# A minibinder against a Peptoniphilus head decoration protein

The binder covered a surface of the Peptoniphilus head decoration protein formed by a long N-terminal loop, neighbouring β-strands and short loops carrying charged residues. The starting design, a 63-residue minibinder, laid two helices across this surface. All structures and effects on binding described here are computed predictions, not measurements, and may be mistaken.

Target sequence (possibly a single domain): MDNLYAKVGEFKADNLINDIAITPVTKSAKIKKASALERGTILSVDAKGYYKKFNAAASGDAAEKPDCILADDVNNPDEDAFAVAYAKGMFNRKALIFDGELSAAAEEILREKGIFLKDNVEVK

Starting binder: SLLRFLQRLMQFVERIIVRLEHRLRVYQERGESERIIRGLQRIIMMLRKIRQGIAKRVWELEQ

The two are predicted to dock like this:
């Protein structure tokens, strides 16, 4: 018997958006080439204005602030990408992707931007 | 203005995508037929590409 895996589509629906009655506000984010990022990644902005995976463990001169949430996968090995990101909305905390541990301070930064993290996801 | 129109269009497309993604989750949880699920996935992927194209144009106009 050959390998097993689900052939039903290359992707499964996720639960990133906490409440479908509230449509996230989108914006554009420039992503440097050779970035492999998944939908749901928390993004920070570097000094040159490029968006990258938020690293909550970074400190000192490398400390980062979370800014937005990536709306679509990015696989752009040869050139910079112009990605869609969520600037505001209500999102499932457990679906977010980032490095390190998300601090209360980081969550407050997101909340002040209009990005609210919830533990409950509407089912059905 | 063109910028305002595209921003509104992007938000409209987002609303459709969000609803279709929810429908896809419901169909997958119910074990709906593979053909129906694949069709919905194709529609969502097409709309995601449209959304990305709009976002690129919005970015250009904001410069």
């Amino acid at each position: 018997m050959d390998n097993l895996y689900a052939k039903v589509g290359e992707f499964k629906a996720d639960n990133l958006i906490n409440d479908i009655a509230i449509t996230p506000v989108t914006k554009s984010a420039k992503i440097k080439k050779a970035s492999a990022l998944e939908r749901g990644t928390i993004l920070s902005v570097d000094a040159k204005g490029y968006y990258k995976k938020f690293n909550a463990a970074a400190s000192g001169d490398a400390a980062e602030k979370p800014d937005c949430i990536l709306a679509d996968d990015v696989n752009n090995p040869d050139e910079d990408a112009f990605a869609v990101a969520y600037a505001k909305g209500m999102f499932n905390r457990k679906a977010l992707i980032f490095d390190g541990e998300l601090s209360a301070a980081a969550e407050e930064i997101l909340r002040e931007k209009g990005i609210f993290l919830k533990d409950n996801v509407e089912v059905k | 203005s063109l910028l305002r129109f595209l921003q509104r269009l992007m938000q409209f497309v987002e609303r459709i995508i969000v609803r279709l993604e929810h429908r896809l989750r419901v169909y997958q949880e119910r074990g709906e037929s593979e053909r129906i699920i694949r069709g919905l996935q194709r529609i969502i992927m097409m709309l995601r590409k449209i959304r990305q194209g709009i976002a690129k144009r919005v970015w250009e106009l904001e410069q």

All mutations were made in the binder. Each variant was built on, and compared with, the best design up to that point, called the baseline.

## 1. R15Q

Arg15, in the binder's first helix, only grazed target Thr23. With R15Q, engagement with the target was predicted to be preserved, and the baseline was kept. Gln15 made the same marginal contact, suggesting that the positive charge mattered little here.

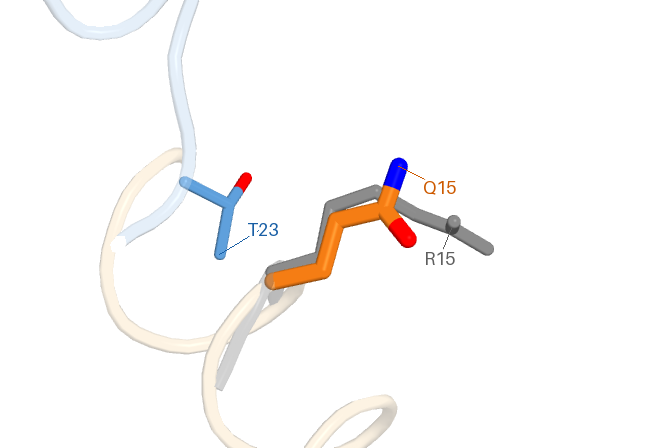
R15Q beside target Thr23, with the old side chain in gray, the new one in orange and target residues in blue. These views use one predicted model apiece and draw its polar contacts as dashes; only those that persist from model to model count as bonds in the text.

## 2. E14V and E21D

In the first helix, Glu14 lay against target Thr23, Thr26 and Tyr86 and hydrogen-bonded to Tyr86, while Glu21 formed a salt bridge with target Arg39. Together, E14V and E21D greatly weakened predicted binding and were discarded.

Asp21 kept the salt bridge. Val14 touched target Thr23, Pro24 and Thr26 but lost Tyr86, and binder Gln11 lost its hydrogen bonds. Valine's inability to bond to the tyrosine hydroxyl was a plausible cause, although the pair was not separated.

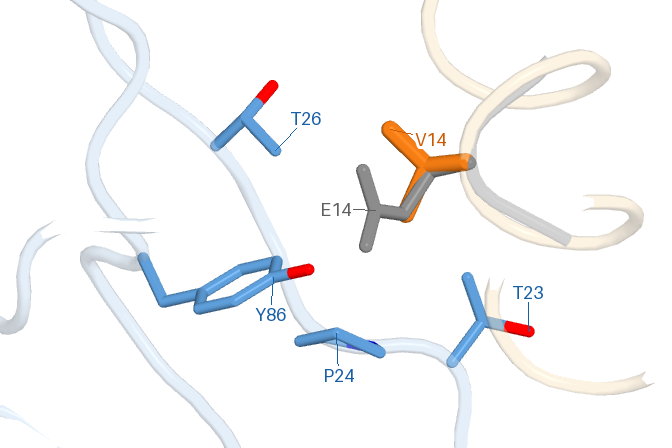
E14V with target Thr23, Pro24, Thr26 and Tyr86.

## 3. Q11H and L24I

Binder Gln11 hydrogen-bonded to target Thr26 and the backbone of Pro24 and Thr26; further along the first helix, Leu24 contacted target Phe11 and Ala13. The predicted binding outlook for Q11H with L24I was negative, and neither was retained.

His11 rested on target Thr23 without those hydrogen bonds, and Ile24 touched only Phe11. Binder Arg25 and Gln28 also lost contacts with Ala13. Either mutation could have been responsible.

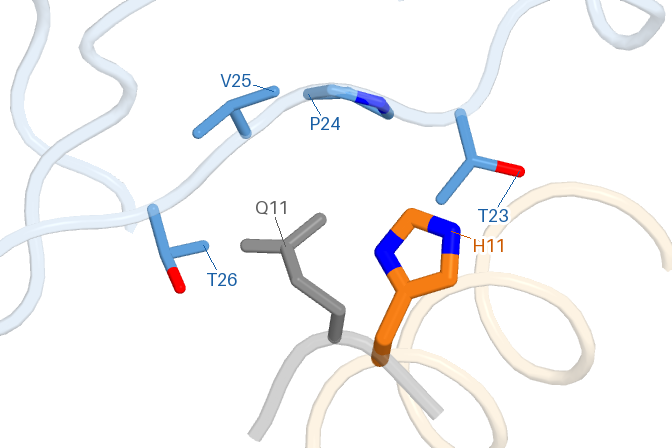
Q11H with target Thr23, Pro24, Val25 and Thr26.

## 4. H22F and A55N

His22, in the first helix, contacted target Ile20 and Lys124. Ala55, in the second, hydrogen-bonded to target Ser28 through its backbone. When H22F and A55N were introduced, predicted binding improved, and this variant became the baseline.

Phe22 settled against target Ile17, Asp19 and Ile20, a partly hydrophobic patch suited to an aromatic ring. Asn55 contacted Ser28 and Val84 and hydrogen-bonded to Ser28 and the backbone of Phe82 and Ala83. Binder Arg25 gained a hydrogen bond to the backbone of target Ile17, and Gln52 gained one to target Asp72, while Gln11 lost its backbone bonds. Either mutation, or both, could have supplied the gain.

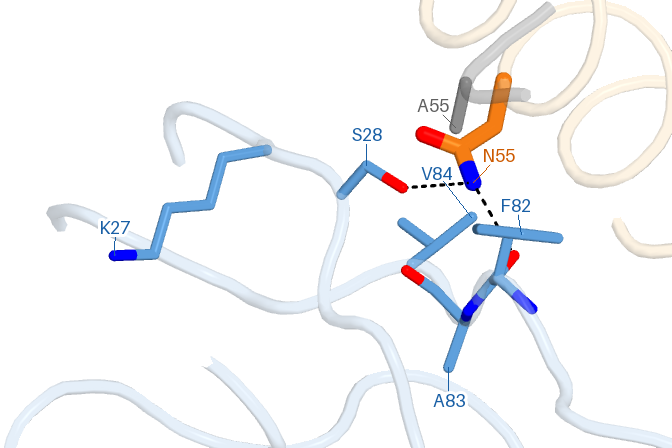
A55N with target Lys27, Ser28, Phe82, Ala83 and Val84.

## 5. E34R and R48W

In the second helix, Glu34 had no stable target contact, and Arg48 lay against target Arg39 despite their like charges. The predicted effect of E34R with R48W was much weaker binding, so both were dropped.

No reliable bound arrangement emerged, leaving no contacts to interpret. Tryptophan may have fitted poorly in this charged region, but a contribution from E34R could not be excluded.

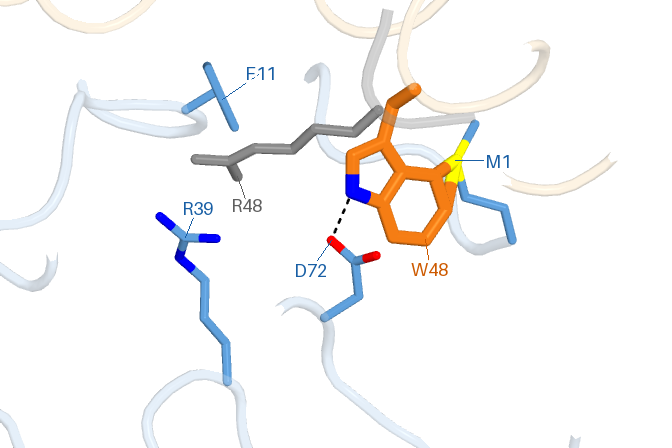
R48W with target Phe11, Arg39 and Asp72.

## 6. E14D

Binder Glu14 still contacted target Thr23 and Thr26 and hydrogen-bonded to Tyr86. Prediction placed E14D far below the baseline, which was kept.

Binder Asp14 only brushed target Pro24 and Thr26. Binder Arg48 gained a salt bridge to the target's own Asp14, but Arg51 lost its hydrogen bond to target Tyr86. Aspartate keeps the charge of glutamate but is a methylene shorter, so reach to the tyrosine appeared to matter.

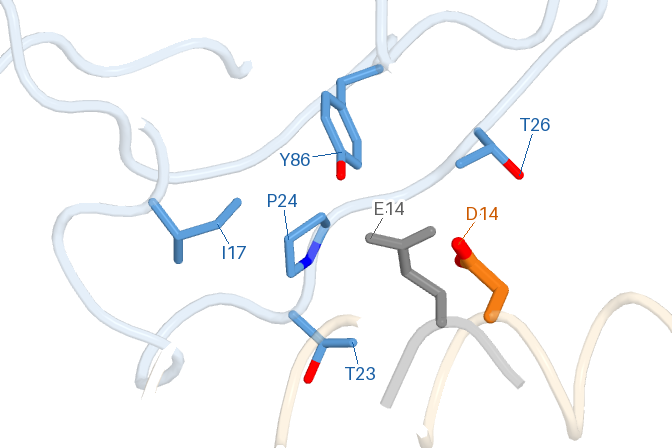
E14D with target Thr23, Pro24, Thr26 and Tyr86.

## 7. Q11H and R51Y

Binder Gln11 now only skimmed target Thr23 to Thr26. Arg51, in the second helix near target Arg39, formed a salt bridge with Asp72, contacted Val84 and hydrogen-bonded to Tyr86. With Q11H and R51Y, engagement was expected to be severely impaired, and the pair was rejected.

The complex could not be modelled with confidence. Tyrosine cannot form the salt bridge, which made R51Y a reasonable suspect, though neither mutation was tested alone.

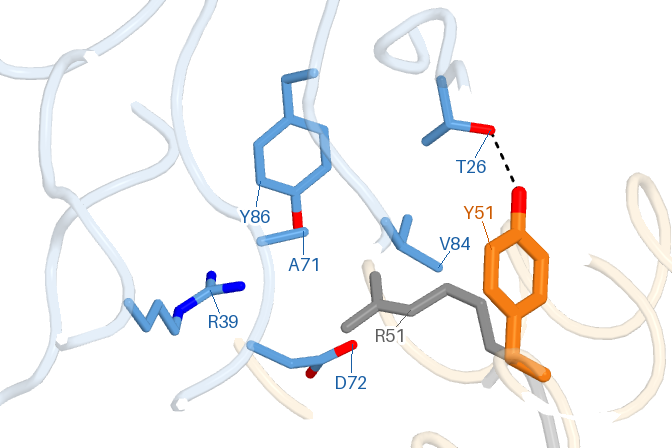
R51Y with target Arg39, Asp72, Val84 and Tyr86.

## 8. N55A

Binder Asn55 hydrogen-bonded to target Ser28 and the backbone of Phe82 and Ala83, and touched Val84. Reverting it with N55A weakened predicted binding, so asparagine stayed.

Ala55 retained only a backbone hydrogen bond to Ser28, and binder Gln52 lost its hold on target Asp72. This reversion isolated a benefit from Asn55, probably because its amide could link neighbouring target strands as a methyl group could not.

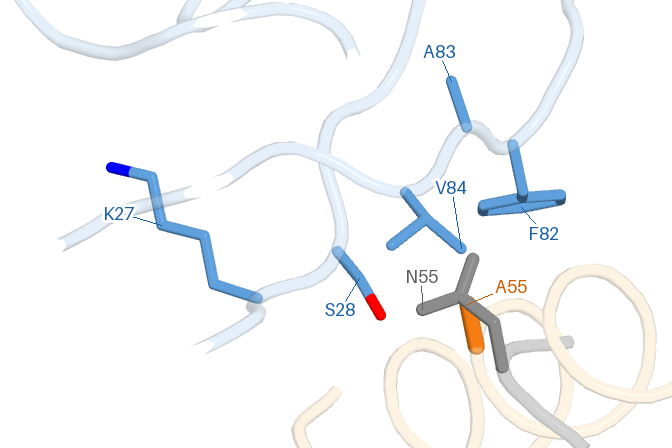
N55A with target Ser28, Phe82, Ala83 and Val84.

## 9. E14K

Binder Glu14 lay by target Thr23 and Thr26, its carboxylate bonded to Tyr86. For the charge reversal E14K, the predicted binding outlook was strongly negative, and the baseline stood.

Lys14 hydrogen-bonded to Thr26 instead, the binder shifted, and its Val18 and Phe22 left target Ile17. Valine, aspartate and lysine had all lost Tyr86, suggesting that this site called for both the length and the carboxylate of glutamate.

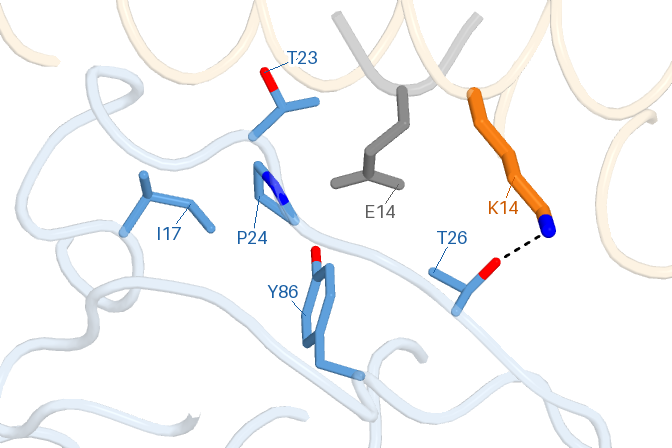
E14K with target Ile17, Thr23, Thr26 and Tyr86.

## 10. M45R and N55A

In the second helix, Met45 rested on target Gly9 and Phe11, while Asn55 bonded to target Ser28, Phe82 and Ala83. When M45R and N55A were introduced, predicted binding declined sharply, and neither was carried forward.

Arg45 scarcely reached Phe11, Ala55 kept only its backbone bond, and binder Arg25 lost target Asn15 and Ile17. The decline exceeded that for N55A alone, implying an added cost from arginine, perhaps from placing a long cationic side chain beside Phe11.

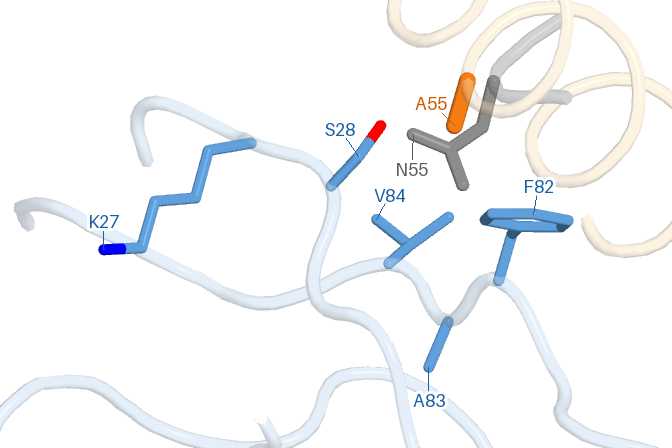
N55A with target Lys27, Ser28, Phe82, Ala83 and Val84.

## 11. R15M

Binder Arg15 sat at the edge of the interface, just touching target Thr23. The predicted effect of R15M was weaker binding, and arginine was retained.

Met15 touched Thr23 just as lightly, while the distant bond between binder Gln52 and target Asp72 disappeared. Local contacts did not explain the result. Since glutamine had been tolerated, this position may prefer a polar side chain.

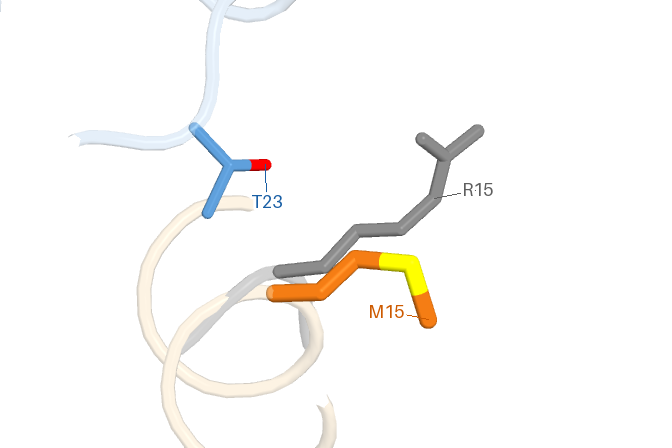
R15M beside target Thr23.

## 12. R38L and M45N

In the second helix, Arg38 made no persistent target contact, and Met45 lay on target Gly9 and Phe11. Prediction placed R38L with M45N about level with the baseline, which remained unchanged.

Leu38 was likewise out of contact, and Asn45 only grazed Phe11. Methionine's packing thus seemed dispensable, so any cost of M45R probably came from arginine itself.

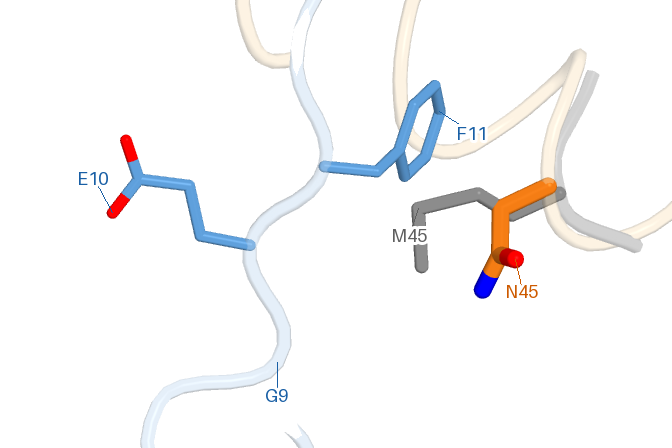
M45N with target Gly9, Glu10 and Phe11.

## 13. V18I

Val18, in the first helix, fitted against target Ile17 and Ile20. With V18I, engagement was predicted to be impaired, so valine was kept.

Ile18 contacted Ile20 and Pro24 but not Ile17. Binder Phe22 lost target Ile17 and Asp19, and Arg25 lost its bond to the Ile17 backbone. The extra methylene may have held the helix away from this loop.

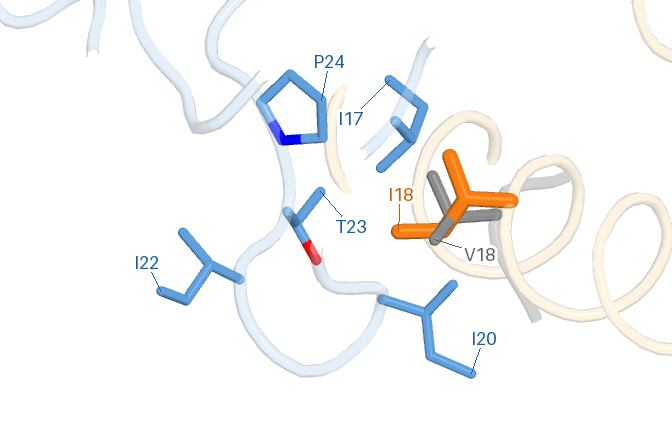
V18I with target Ile17, Ile20 and Pro24.

## 14. Q11Y

Binder Gln11 made only glancing contact with target Thr23, Pro24, Val25 and Thr26. Q11Y improved predicted binding and was adopted into the baseline.

Tyr11 lay against Thr23, with no other change noted at the interface. Its broad ring may have covered the threonine better than a flexible amide did. His11 had also reached Thr23 in variant 3, but the accompanying L24I prevented a direct comparison.

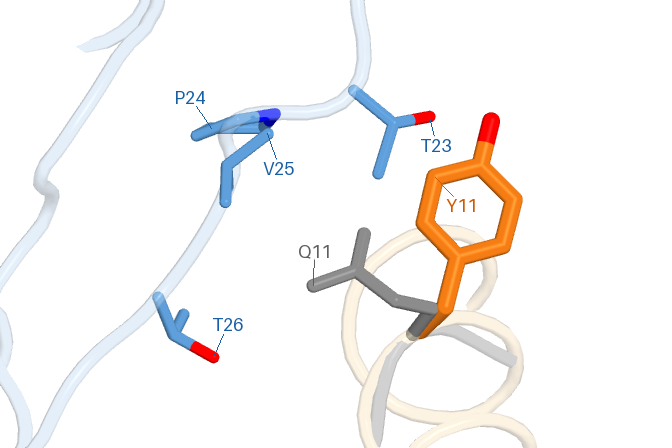
Q11Y with target Thr23, Pro24, Val25 and Thr26.

## 15. Y11Q and F22H

Binder Tyr11 rested on target Thr23, and Phe22 on target Ile17, Asp19 and Ile20. The predicted binding outlook for the double reversion, Y11Q with F22H, was negative, and the baseline was kept.

Gln11 made only light contact with Thr23, His22 retained only Ile20, and binder Arg25 lost its bond to the Ile17 backbone. The thinner packing was consistent with a role for Phe22, but losing Tyr11 could alone have accounted for the decline.

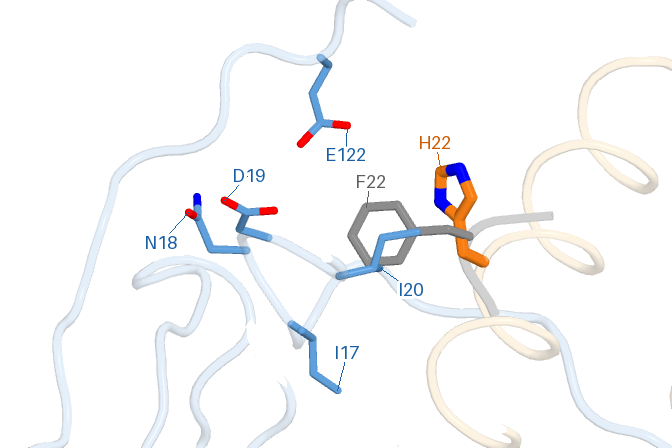
F22H with target Ile17, Asp19 and Ile20.

## 16. R48E

Binder Arg48 lay against the like-charged target Arg39. When R48E was introduced, predicted binding fell steeply, and arginine was retained.

No dependable model of the complex was obtained, so the cause was uncertain. Although glutamate might have paired with Arg39, it would also have been near target Asp72, the salt-bridge partner of Arg48 in the starting design. Both replacements tried here removed a positive charge that this mixed environment may favor.

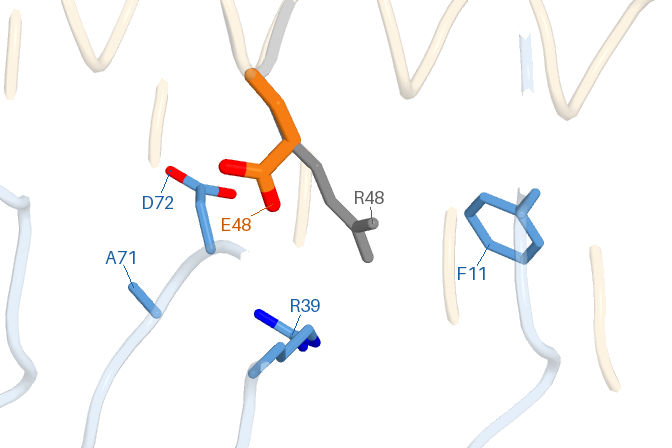
R48E, laid onto the earlier design's pose, with target Phe11, Arg39, Ala71 and Asp72.

## Final design and target preferences

The best design overall was variant 14, carrying Q11Y, H22F and A55N. It was predicted to bind better than the starting design, and its interface was modelled with confidence.

Final binder: SLLRFLQRLMYFVERIIVRLEFRLRVYQERGESERIIRGLQRIIMMLRKIRQGINKRVWELEQ

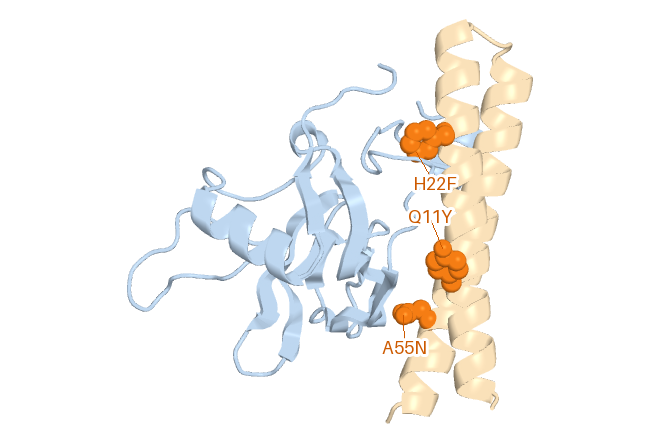
The final complex, with the target in pale blue, the binder in pale orange and side chains that differ from the start as orange spheres.

The predictions favored a polar core in which binder Glu14 and Arg51 bonded to target Tyr86, Arg51 paired with target Asp72, and Glu21 paired with target Arg39. Beside these, they favored arginine at binder position 48 and an asparagine at 55 that could reach target Ser28 and the nearby strand backbone. Along the target's long loop, they favored tyrosine at binder position 11 over Thr23, and a compact valine at 18 with phenylalanine at 22 against Ile17 and Ile20. Support for Arg51 and Phe22 came only from paired mutations, and the Glu21 salt bridge was never removed by substitution.

The predictions argued against shortening Glu14 or reversing its charge, enlarging Val18, removing the Asn55 amide, and placing an acid at 48, even beside a target arginine. Binder positions 15, 38 and 45 appeared more permissive, although methionine at 15, and probably arginine at 45, were disfavored.